User: Which surface of the target, a dioxygenase, does this nanobody cover?

Target sequence: MRPIFHLSFPVTNMETAIHFYVSHLGAEVGRQAETFTDILLFGAQITLQNDSGNVTAPMPRSRHFGATIAWDHWERLAHAFKDEAFVVEPAKVSYQGQPIEQGKFMLRDPSSNFIEIKAYRSPSDVLGALADQ

Starting nanobody: QVQLQESGGGLVQAGGSLRLSCAASGTILSRNTVGWYRQAPGKERELVAGILTARLRTYADSVKGRFTISRDNAKNTVYLQMNSLKPEDTAVYYCAVYERLDEETILRITYWGQGTQVTVSS

Here is the predicted structure of the unmutated complex.
Amino acid sequence: MRPIFHLSFPVTNMETAIHFYVSHLGAEVGRQAETFTDILLFGAQITLQNDSGNVTAPMPRSRHFGATIAWDHWERLAHAFKDEAFVVEPAKVSYQGQPIEQGKFMLRDPSSNFIEIKAYRSPSDVLGALADQ
Amino acid sequence: QVQLQESGGGLVQAGGSLRLSCAASGTILSRNTVGWYRQAPGKERELVAGILTARLRTYADSVKGRFTISRDNAKNTVYLQMNSLKPEDTAVYYCAVYERLDEETILRITYWGQGTQVTVSS
Repeated sequence: MRPIFHLSFPVTNMETAIHFYVSHLGAEVGRQAETFTDILLFGAQITLQNDSGNVTAPMPRSRHFGATIAWDHWERLAHAFKDEAFVVEPAKVSYQGQPIEQGKFMLRDPSSNFIEIKAYRSPSDVLGALADQ
Repeated sequence: QVQLQESGGGLVQAGGSLRLSCAASGTILSRNTVGWYRQAPGKERELVAGILTARLRTYADSVKGRFTISRDNAKNTVYLQMNSLKPEDTAVYYCAVYERLDEETILRITYWGQGTQVTVSS
């Protein structure tokens, strides 16, 4: 089996967290237990921990997770999400005209975890073989 | 185009009941995640209840045991049955549907109704 990325973080309220990830980000629910719920998101297993006392708030913006997606999908999502309250950094394109040209926007979940959605205009120039997955 | 219309709000005494309805056009509610949110004056909009899959429902802790979300697929309508109402349930209630942008995109966009006022007097 190829390694699958795994991430775990606390949430303030499990049902609110599950709703956010399933409804806005299209996550699938995996294992459910009293102290955690797994979700499948971005090709990864993410464990939501029912552990409100250990939620970091405020969260530094440098601590985030997310996905790099195709440019045309990023543009459509950036437009669709532009007025949502959970968008904390609006869509921005940087390095226009360069091989590293990128677009990104950042979301905040109900527990102050940050999710960045990013795209590269020329994915192979930045991601190498990962661009073909 | 997706349109959501809430109805059933009003003034009710504490301990009473109301049933909110959300009728949809331009989308099929049984194929999508749906939810109810509320916003009290001076507060942020908060999740009240959701239908995430055919069998998975979620509720805010403050409404568990008192509120029930359901849907009628034939009428393309989602309901919120609100029992044992309290003054702190006073808010504008919004229906929401979460549609995928297309079949290839995992992310969804939210369409909102215009809201219906619920006022619970003590």

Advisor: It covers two helices and nearby loops. The binder's framework, CDR1 and CDR2 gather around the helix bearing the target's Glu15, His19 and Ser23. CDR3 runs from the target's His24 and Leu25 across to Arg76, Leu77 and Ala80 on the other helix. Numbering is sequential along each chain and follows no antibody scheme. Every structure and outcome here is computed, and none is measured.

User: The first trial puts serine in place of Thr105, in the binder's CDR3. What happens?

Advisor: The design is expected to be a much stronger binder and becomes the best design so far. Threonine only grazes the target's His73, while serine grazes His73 and Leu77. Losing a methyl group may ease the loop's fit, but such faint contacts hardly explain the gain.

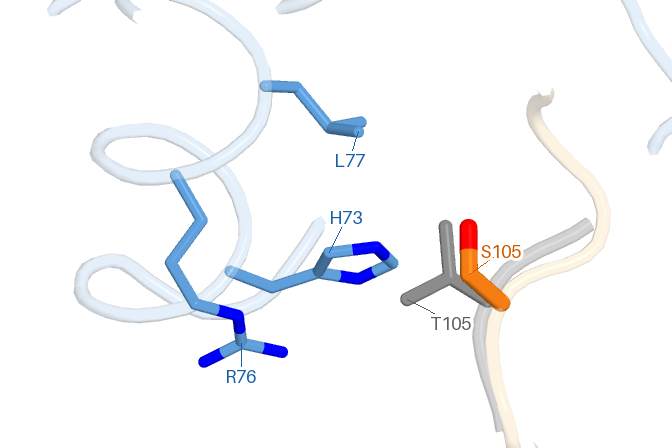
Serine in place of Thr105 near His73, Arg76 and Leu77, with the old side chain gray, the new one orange and target residues blue. Dashes in these pictures mark polar contacts in a single prediction; the description keeps to bonds found in a majority of the models.

User: What about methionine in place of Tyr98, also in CDR3?

Advisor: It comes out far behind in the prediction, so tyrosine stays. The ring lies against the target's His19, Ser23 and His24, with a hydrogen bond to His19. Methionine yields no reliable placement of the binder, perhaps because it lacks a rigid, polar ring.

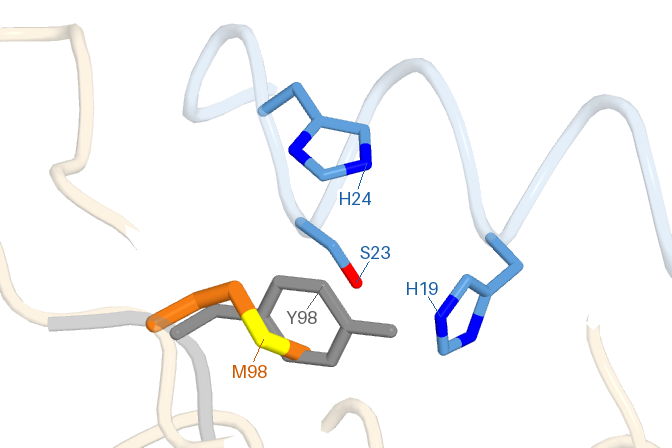
Methionine in place of Tyr98, with the target's His19, Ser23 and His24.

User: And phenylalanine in place of Leu107?

Advisor: This is far superior by the score and is carried forward. Leucine touches the target's Leu25, Leu77 and Phe81. Phenylalanine keeps those and adds Phe42, His73 and Ile117, suggesting that it fills a largely hydrophobic pocket more completely. The binder's Ser105 also gains a hydrogen bond to His73.

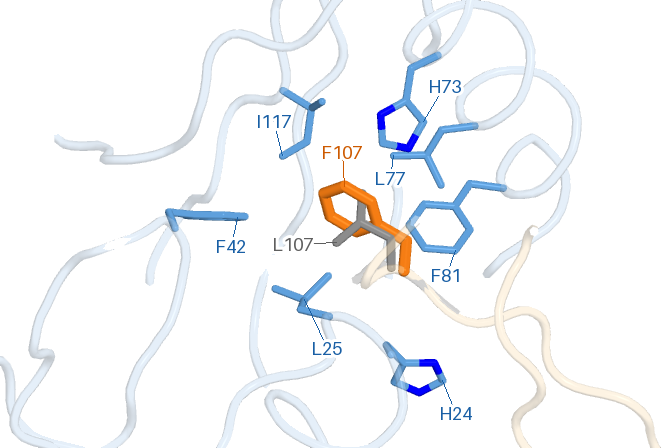
Phenylalanine in place of Leu107, among target residues including Leu25, Phe42, Leu77 and Phe81.

User: How does leucine in place of Thr110 fare?

Advisor: The design is much less likely to bind, by the model, than the best design so far. Both side chains merely skim the target's His24 and Glu84, so the contacts leave the drop unexplained. Threonine is retained.

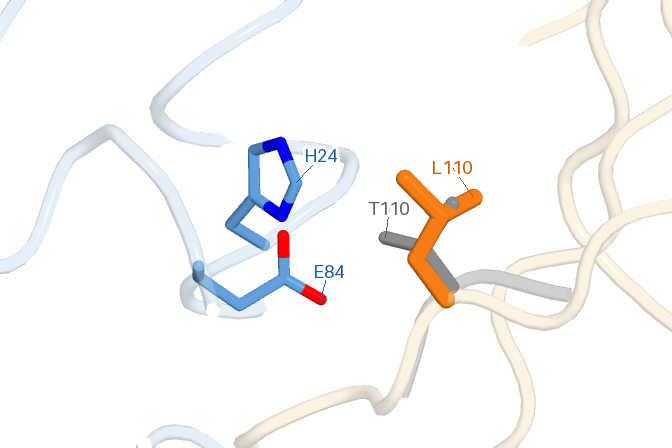
Leucine in place of Thr110, beside the target's His24 and Glu84.

User: Suppose a trial combines isoleucine in place of Leu56, in CDR2, with histidine in place of Ile109.

Advisor: The pair is inferior by the score and is dropped. Position 56 goes from brushing the target's Ile18, Val29 and Gln32 to resting on Val29. Histidine keeps isoleucine's contact with the target's Ala80 and adds a hydrogen bond to its backbone, but the binder's Leu101 loses Arg76. Neither mutation can be blamed individually.

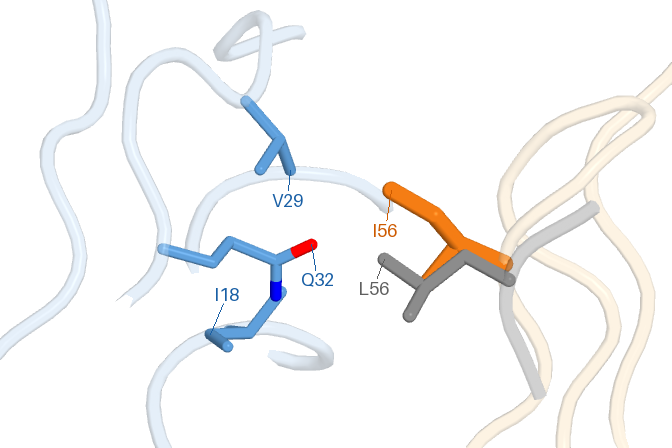
Isoleucine in place of Leu56, with the target's Ile18, Val29 and Gln32.

User: What does valine in place of Arg108 do?

Advisor: A much weaker binder is expected, so arginine remains. It lies along the target's Ser23 and His24, and its backbone hydrogen-bonds to that of His24. With valine, the model cannot settle on a binding arrangement. Branching so near the backbone might disturb that pairing.

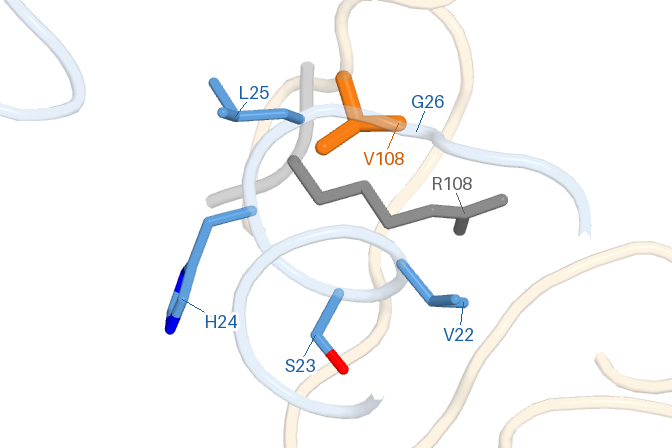
Valine in place of Arg108, beside the target's Val22 through Gly26.

User: And tryptophan in place of Tyr98, together with glutamate in place of Thr110?

Advisor: They come out far behind in the prediction, and neither is kept. No dependable complex emerges to replace tyrosine's contacts with the target's His19, Ser23 and His24. Tryptophan could be too bulky, or glutamate could repel the target's Glu84; this trial cannot separate the two.

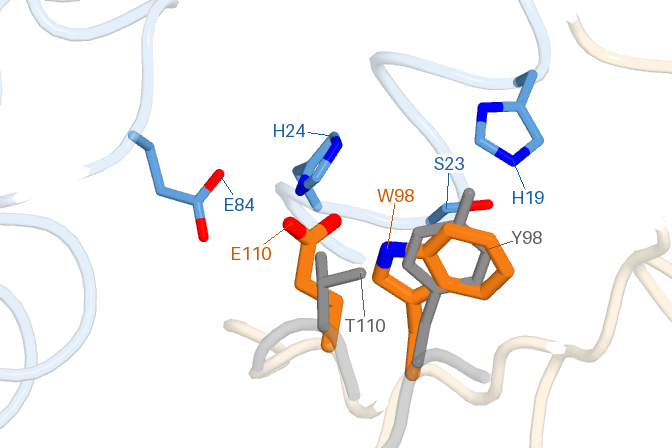
Tryptophan in place of Tyr98 and glutamate in place of Thr110, with the target's His19, Ser23, His24 and Glu84.

User: What follows from leucine in place of Gly50, in CDR2, plus threonine in place of Ile106?

Advisor: By the model, binding is much less likely, and both are discarded. Leucine presses on the target's His19, which glycine scarcely reaches. Position 106 gives up the target's Phe42 for backbone hydrogen bonds at Leu25 and Gly26. Meanwhile, the binder's Leu47 loses His19, Tyr59 loses its bond to Glu15, and Phe107 loses His73. The new contacts seem to come at the expense of established ones.

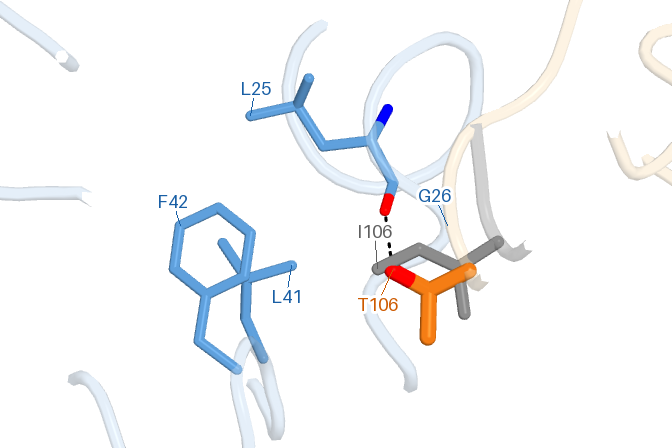
Threonine in place of Ile106, with the target's Leu25, Gly26, Leu41 and Phe42.

User: How about tyrosine in place of Phe107?

Advisor: It is far inferior by the score, so phenylalanine stays. Its contacts in the pocket around the target's Leu25, Phe42 and Leu77 give way to an uncertain complex. The added hydroxyl probably lacks room or a hydrogen-bonding partner there.

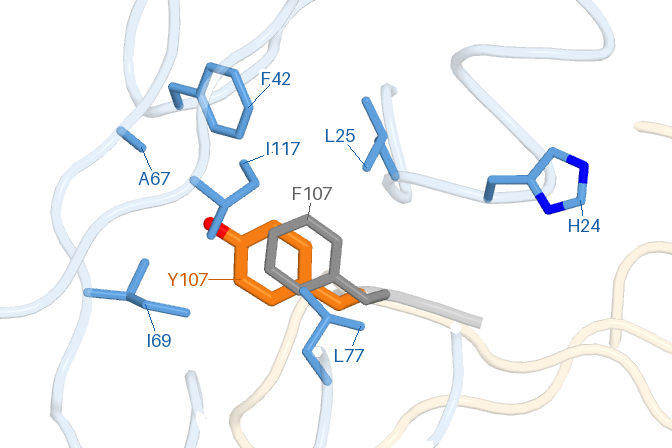
Tyrosine in place of Phe107, amid target residues including Leu25, Phe42, Ile69 and Leu77.

User: What about glycine in place of Leu56 with phenylalanine in place of Arg108?

Advisor: This design is expected to be a much weaker binder and is set aside. Glycine loses leucine's light contacts. Phenylalanine keeps the backbone bond to the target's His24 but shifts its packing from Ser23 and His24 to Ser23 and Gly26. Elsewhere, the binder's Glu44 gains a salt bridge to the target's own Arg108, while the binder's Leu52 loses Ile18. The nanobody may have shifted, through either mutation or both.

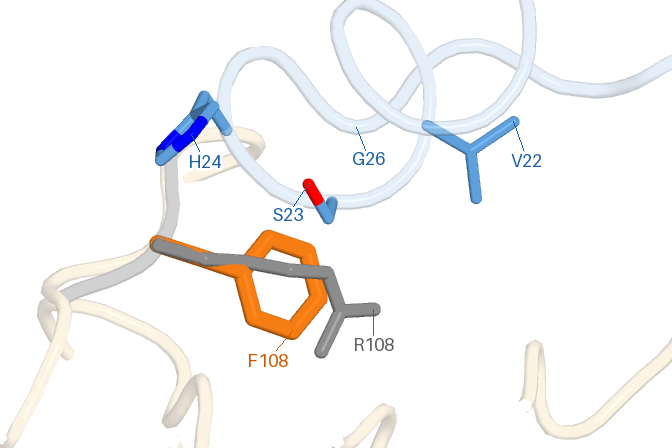
Phenylalanine in place of Arg108, with the target's Val22, Ser23, His24 and Gly26.

User: And leucine in place of the binder's Arg108, alone?

Advisor: The prediction puts it behind the best design so far, which keeps arginine. Leucine preserves both the packing on the target's Ser23 and His24 and the backbone bond. The contacts do not account for the loss, though this site may prefer a polar side chain.

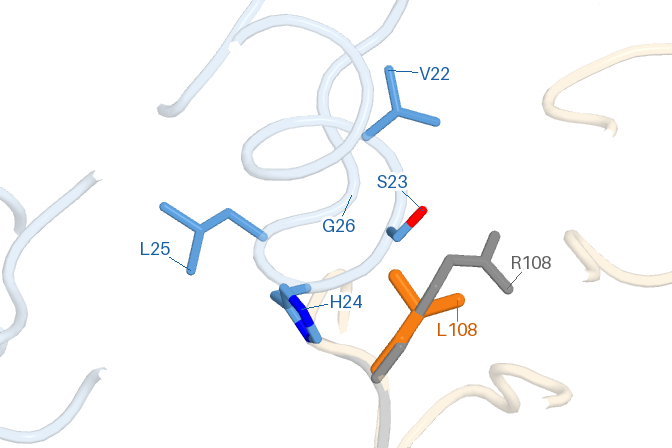
Leucine in place of Arg108, alongside the target's Val22 through Gly26.

User: What happens with threonine in place of Leu101, in CDR3?

Advisor: It is much less likely to bind, by the model, and is not adopted. Leucine sits against the target's Arg76 and Leu77, whereas threonine only brushes Leu77 and Ala80. A smaller, more polar side chain apparently covers this helix poorly, even though the binder's Ile106 gains a backbone bond to Gly26.

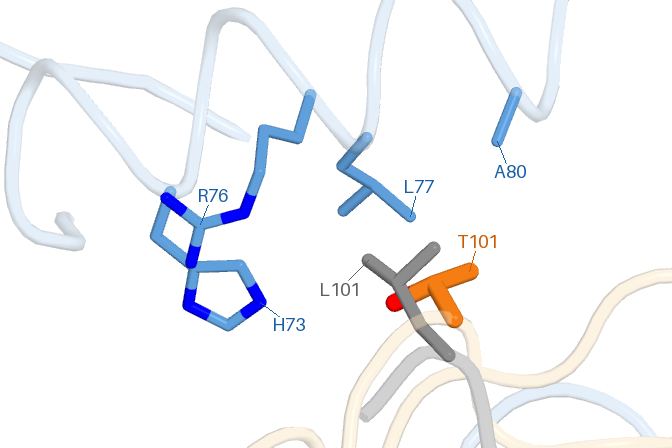
Threonine in place of Leu101, near the target's His73, Arg76, Leu77 and Ala80.

User: And valine in place of Thr58, in CDR2?

Advisor: The prediction comes out about level, so threonine stays. Both touch the target's Glu15, and valine also reaches His19. Their similar shapes may matter more here than the hydroxyl.

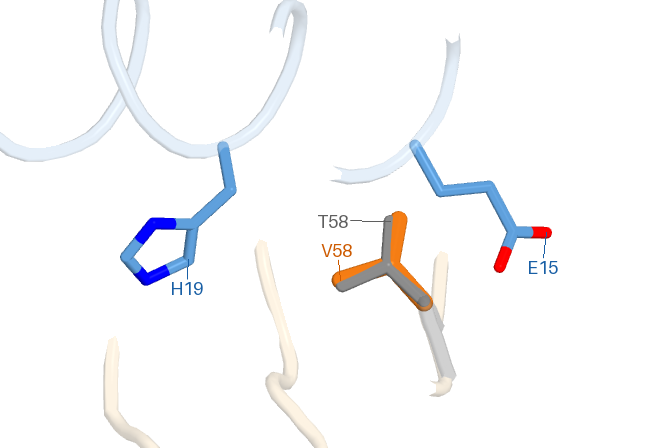
Valine in place of Thr58, with the target's Glu15 and His19.

User: How does leucine in place of Ser105 compare?

Advisor: It is expected to be a weaker binder, and serine is kept. Leucine still touches the target's His73 but cannot make serine's hydrogen bond. The binder's Glu104 picks up a bond to His73, while Phe107 loses contact with it. Taken with the threonine result, this suggests that a small polar residue fits best.

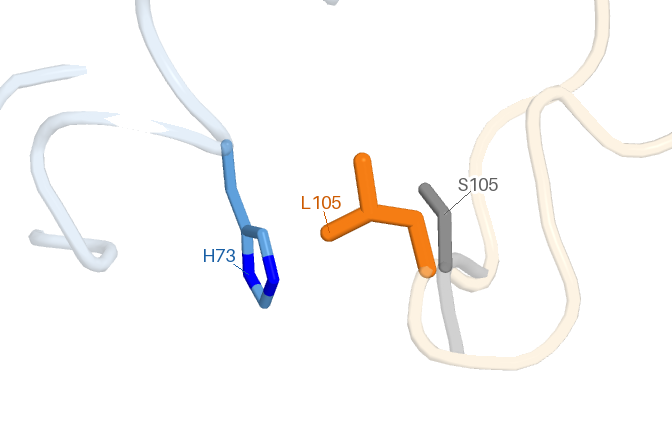
Leucine in place of Ser105, next to the target's His73.

User: What about leucine in place of Thr33, in CDR1, with serine in place of Arg108?

Advisor: By the score they roughly tie with the best design so far, which is unchanged. Leucine adds the target's Val22 to threonine's contact with Ser23. Serine loses arginine's packing but keeps the backbone bond to His24, and the binder's Thr58, Ile106 and Thr110 gain hydrogen bonds. Gains may offset losses, but arginine is evidently dispensable in this combination.

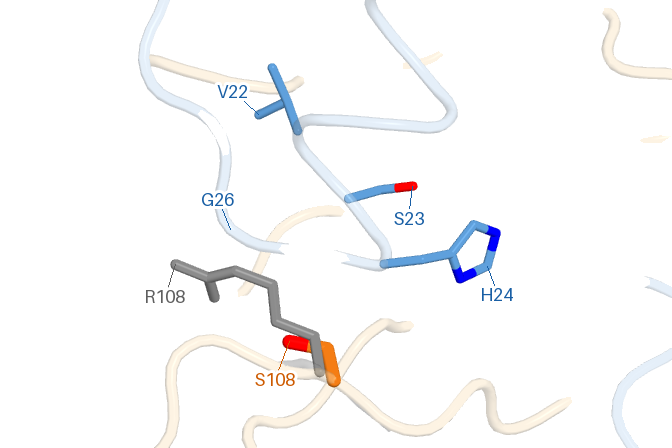
Serine in place of Arg108, with the target's Val22, Ser23, His24 and Gly26.

User: And histidine in place of Tyr98 with arginine in place of Ile109?

Advisor: The pair comes out ahead in the prediction, and both enter the best design so far. Histidine keeps only Ser23 of tyrosine's target partners, and arginine rests on Ala80 as isoleucine does. The binder's Thr58 gains a hydrogen bond to the target's His19, which may help. Neither mutation is tested alone, so the credit cannot be divided.

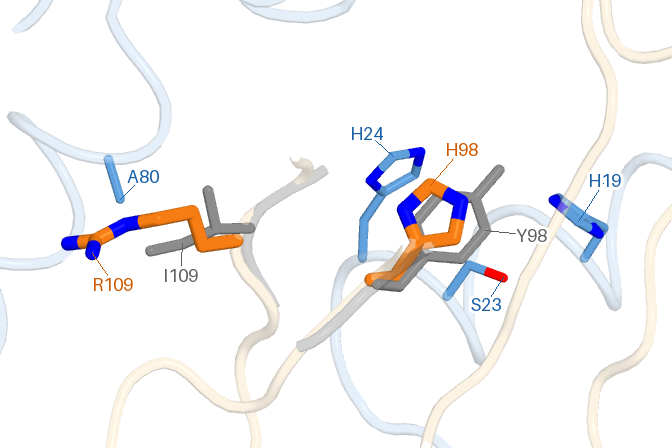
Histidine in place of Tyr98 and arginine in place of Ile109, with the target's His19, Ser23, His24 and Ala80.

User: What does arginine in place of Phe107 give?

Advisor: The model rates it far less likely to bind, so phenylalanine remains. The ring now touches the target's Leu25, Phe42, Ile69, His73, Leu77 and Ile117, while arginine produces no trustworthy placement. Burying a charge among mostly nonpolar residues is probably costly.

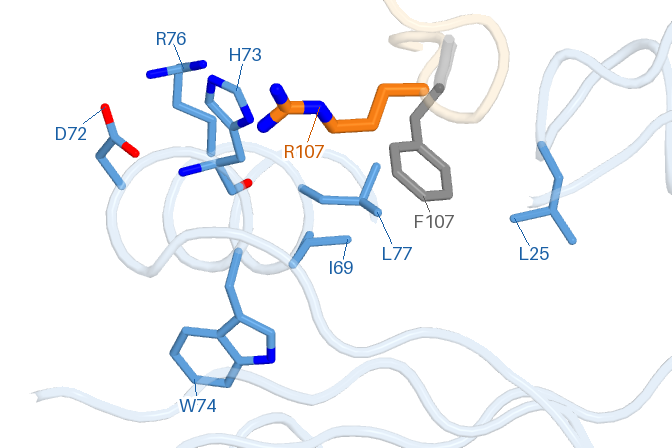
Arginine in place of Phe107, near target residues including Leu25, Ile69, His73 and Leu77.

User: And isoleucine in place of Leu101?

Advisor: It is expected to bind about equally well, and leucine is retained. Both lie against the target's Arg76 and Leu77. Unlike threonine, isoleucine seems to supply enough hydrophobic bulk.

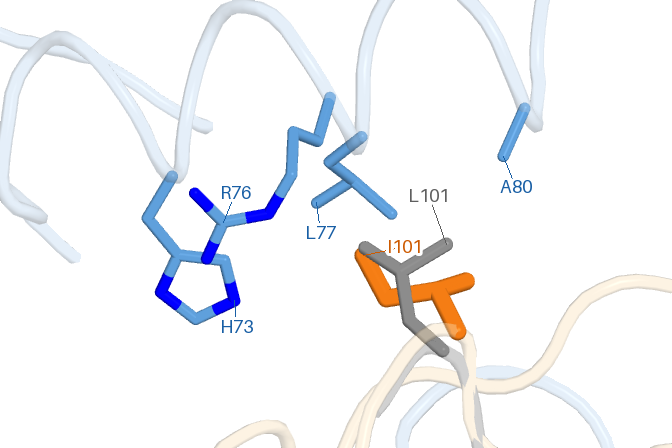
Isoleucine in place of Leu101, with the target's His73, Arg76, Leu77 and Ala80.

User: Which design is best overall?

Advisor: The one carrying His98, Ser105, Phe107 and Arg109, all in CDR3. It is expected to be a much stronger binder than the starting nanobody, and its interface is modelled with confidence.

Final sequence: QVQLQESGGGLVQAGGSLRLSCAASGTILSRNTVGWYRQAPGKERELVAGILTARLRTYADSVKGRFTISRDNAKNTVYLQMNSLKPEDTAVYYCAVHERLDEESIFRRTYWGQGTQVTVSS

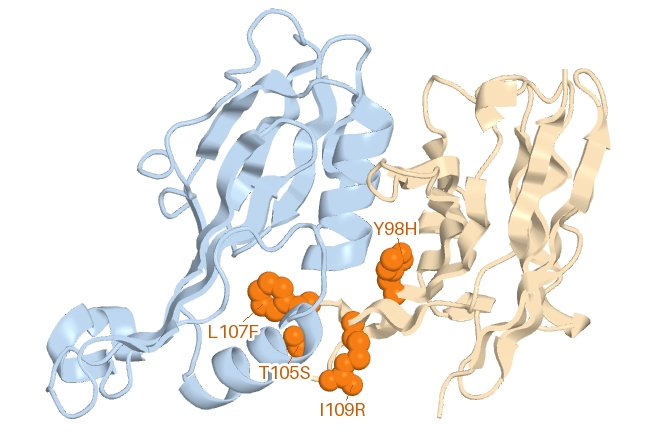
The whole final complex, with the target pale blue, the binder pale orange and side chains that differ from the start as orange spheres.

User: What does this target want from a binder?

Advisor: The predictions favor phenylalanine at binder position 107, filling the pocket around the target's Leu25, Phe42 and Leu77. They also favor a small polar residue at 105 beside His73, and leucine or isoleucine at 101 against Arg76 and Leu77. Position 98 does well with tyrosine, or with histidine when paired with Arg109. At 108, arginine is the best-supported choice, with its backbone bonded to the target's His24.

The binder's Tyr37, Leu47, Leu52 and Thr58 surround the target's His19. Its Asp61 hydrogen-bonds to Asn13, while Lys64 and Asp102 form salt bridges to Glu15 and Arg76. Of these binder positions, only 58 is varied, and it accepts valine too.

The predictions disfavor tyrosine or arginine at 107, methionine at 98, threonine at 101, valine or leucine at 108, and leucine at 105 or 110.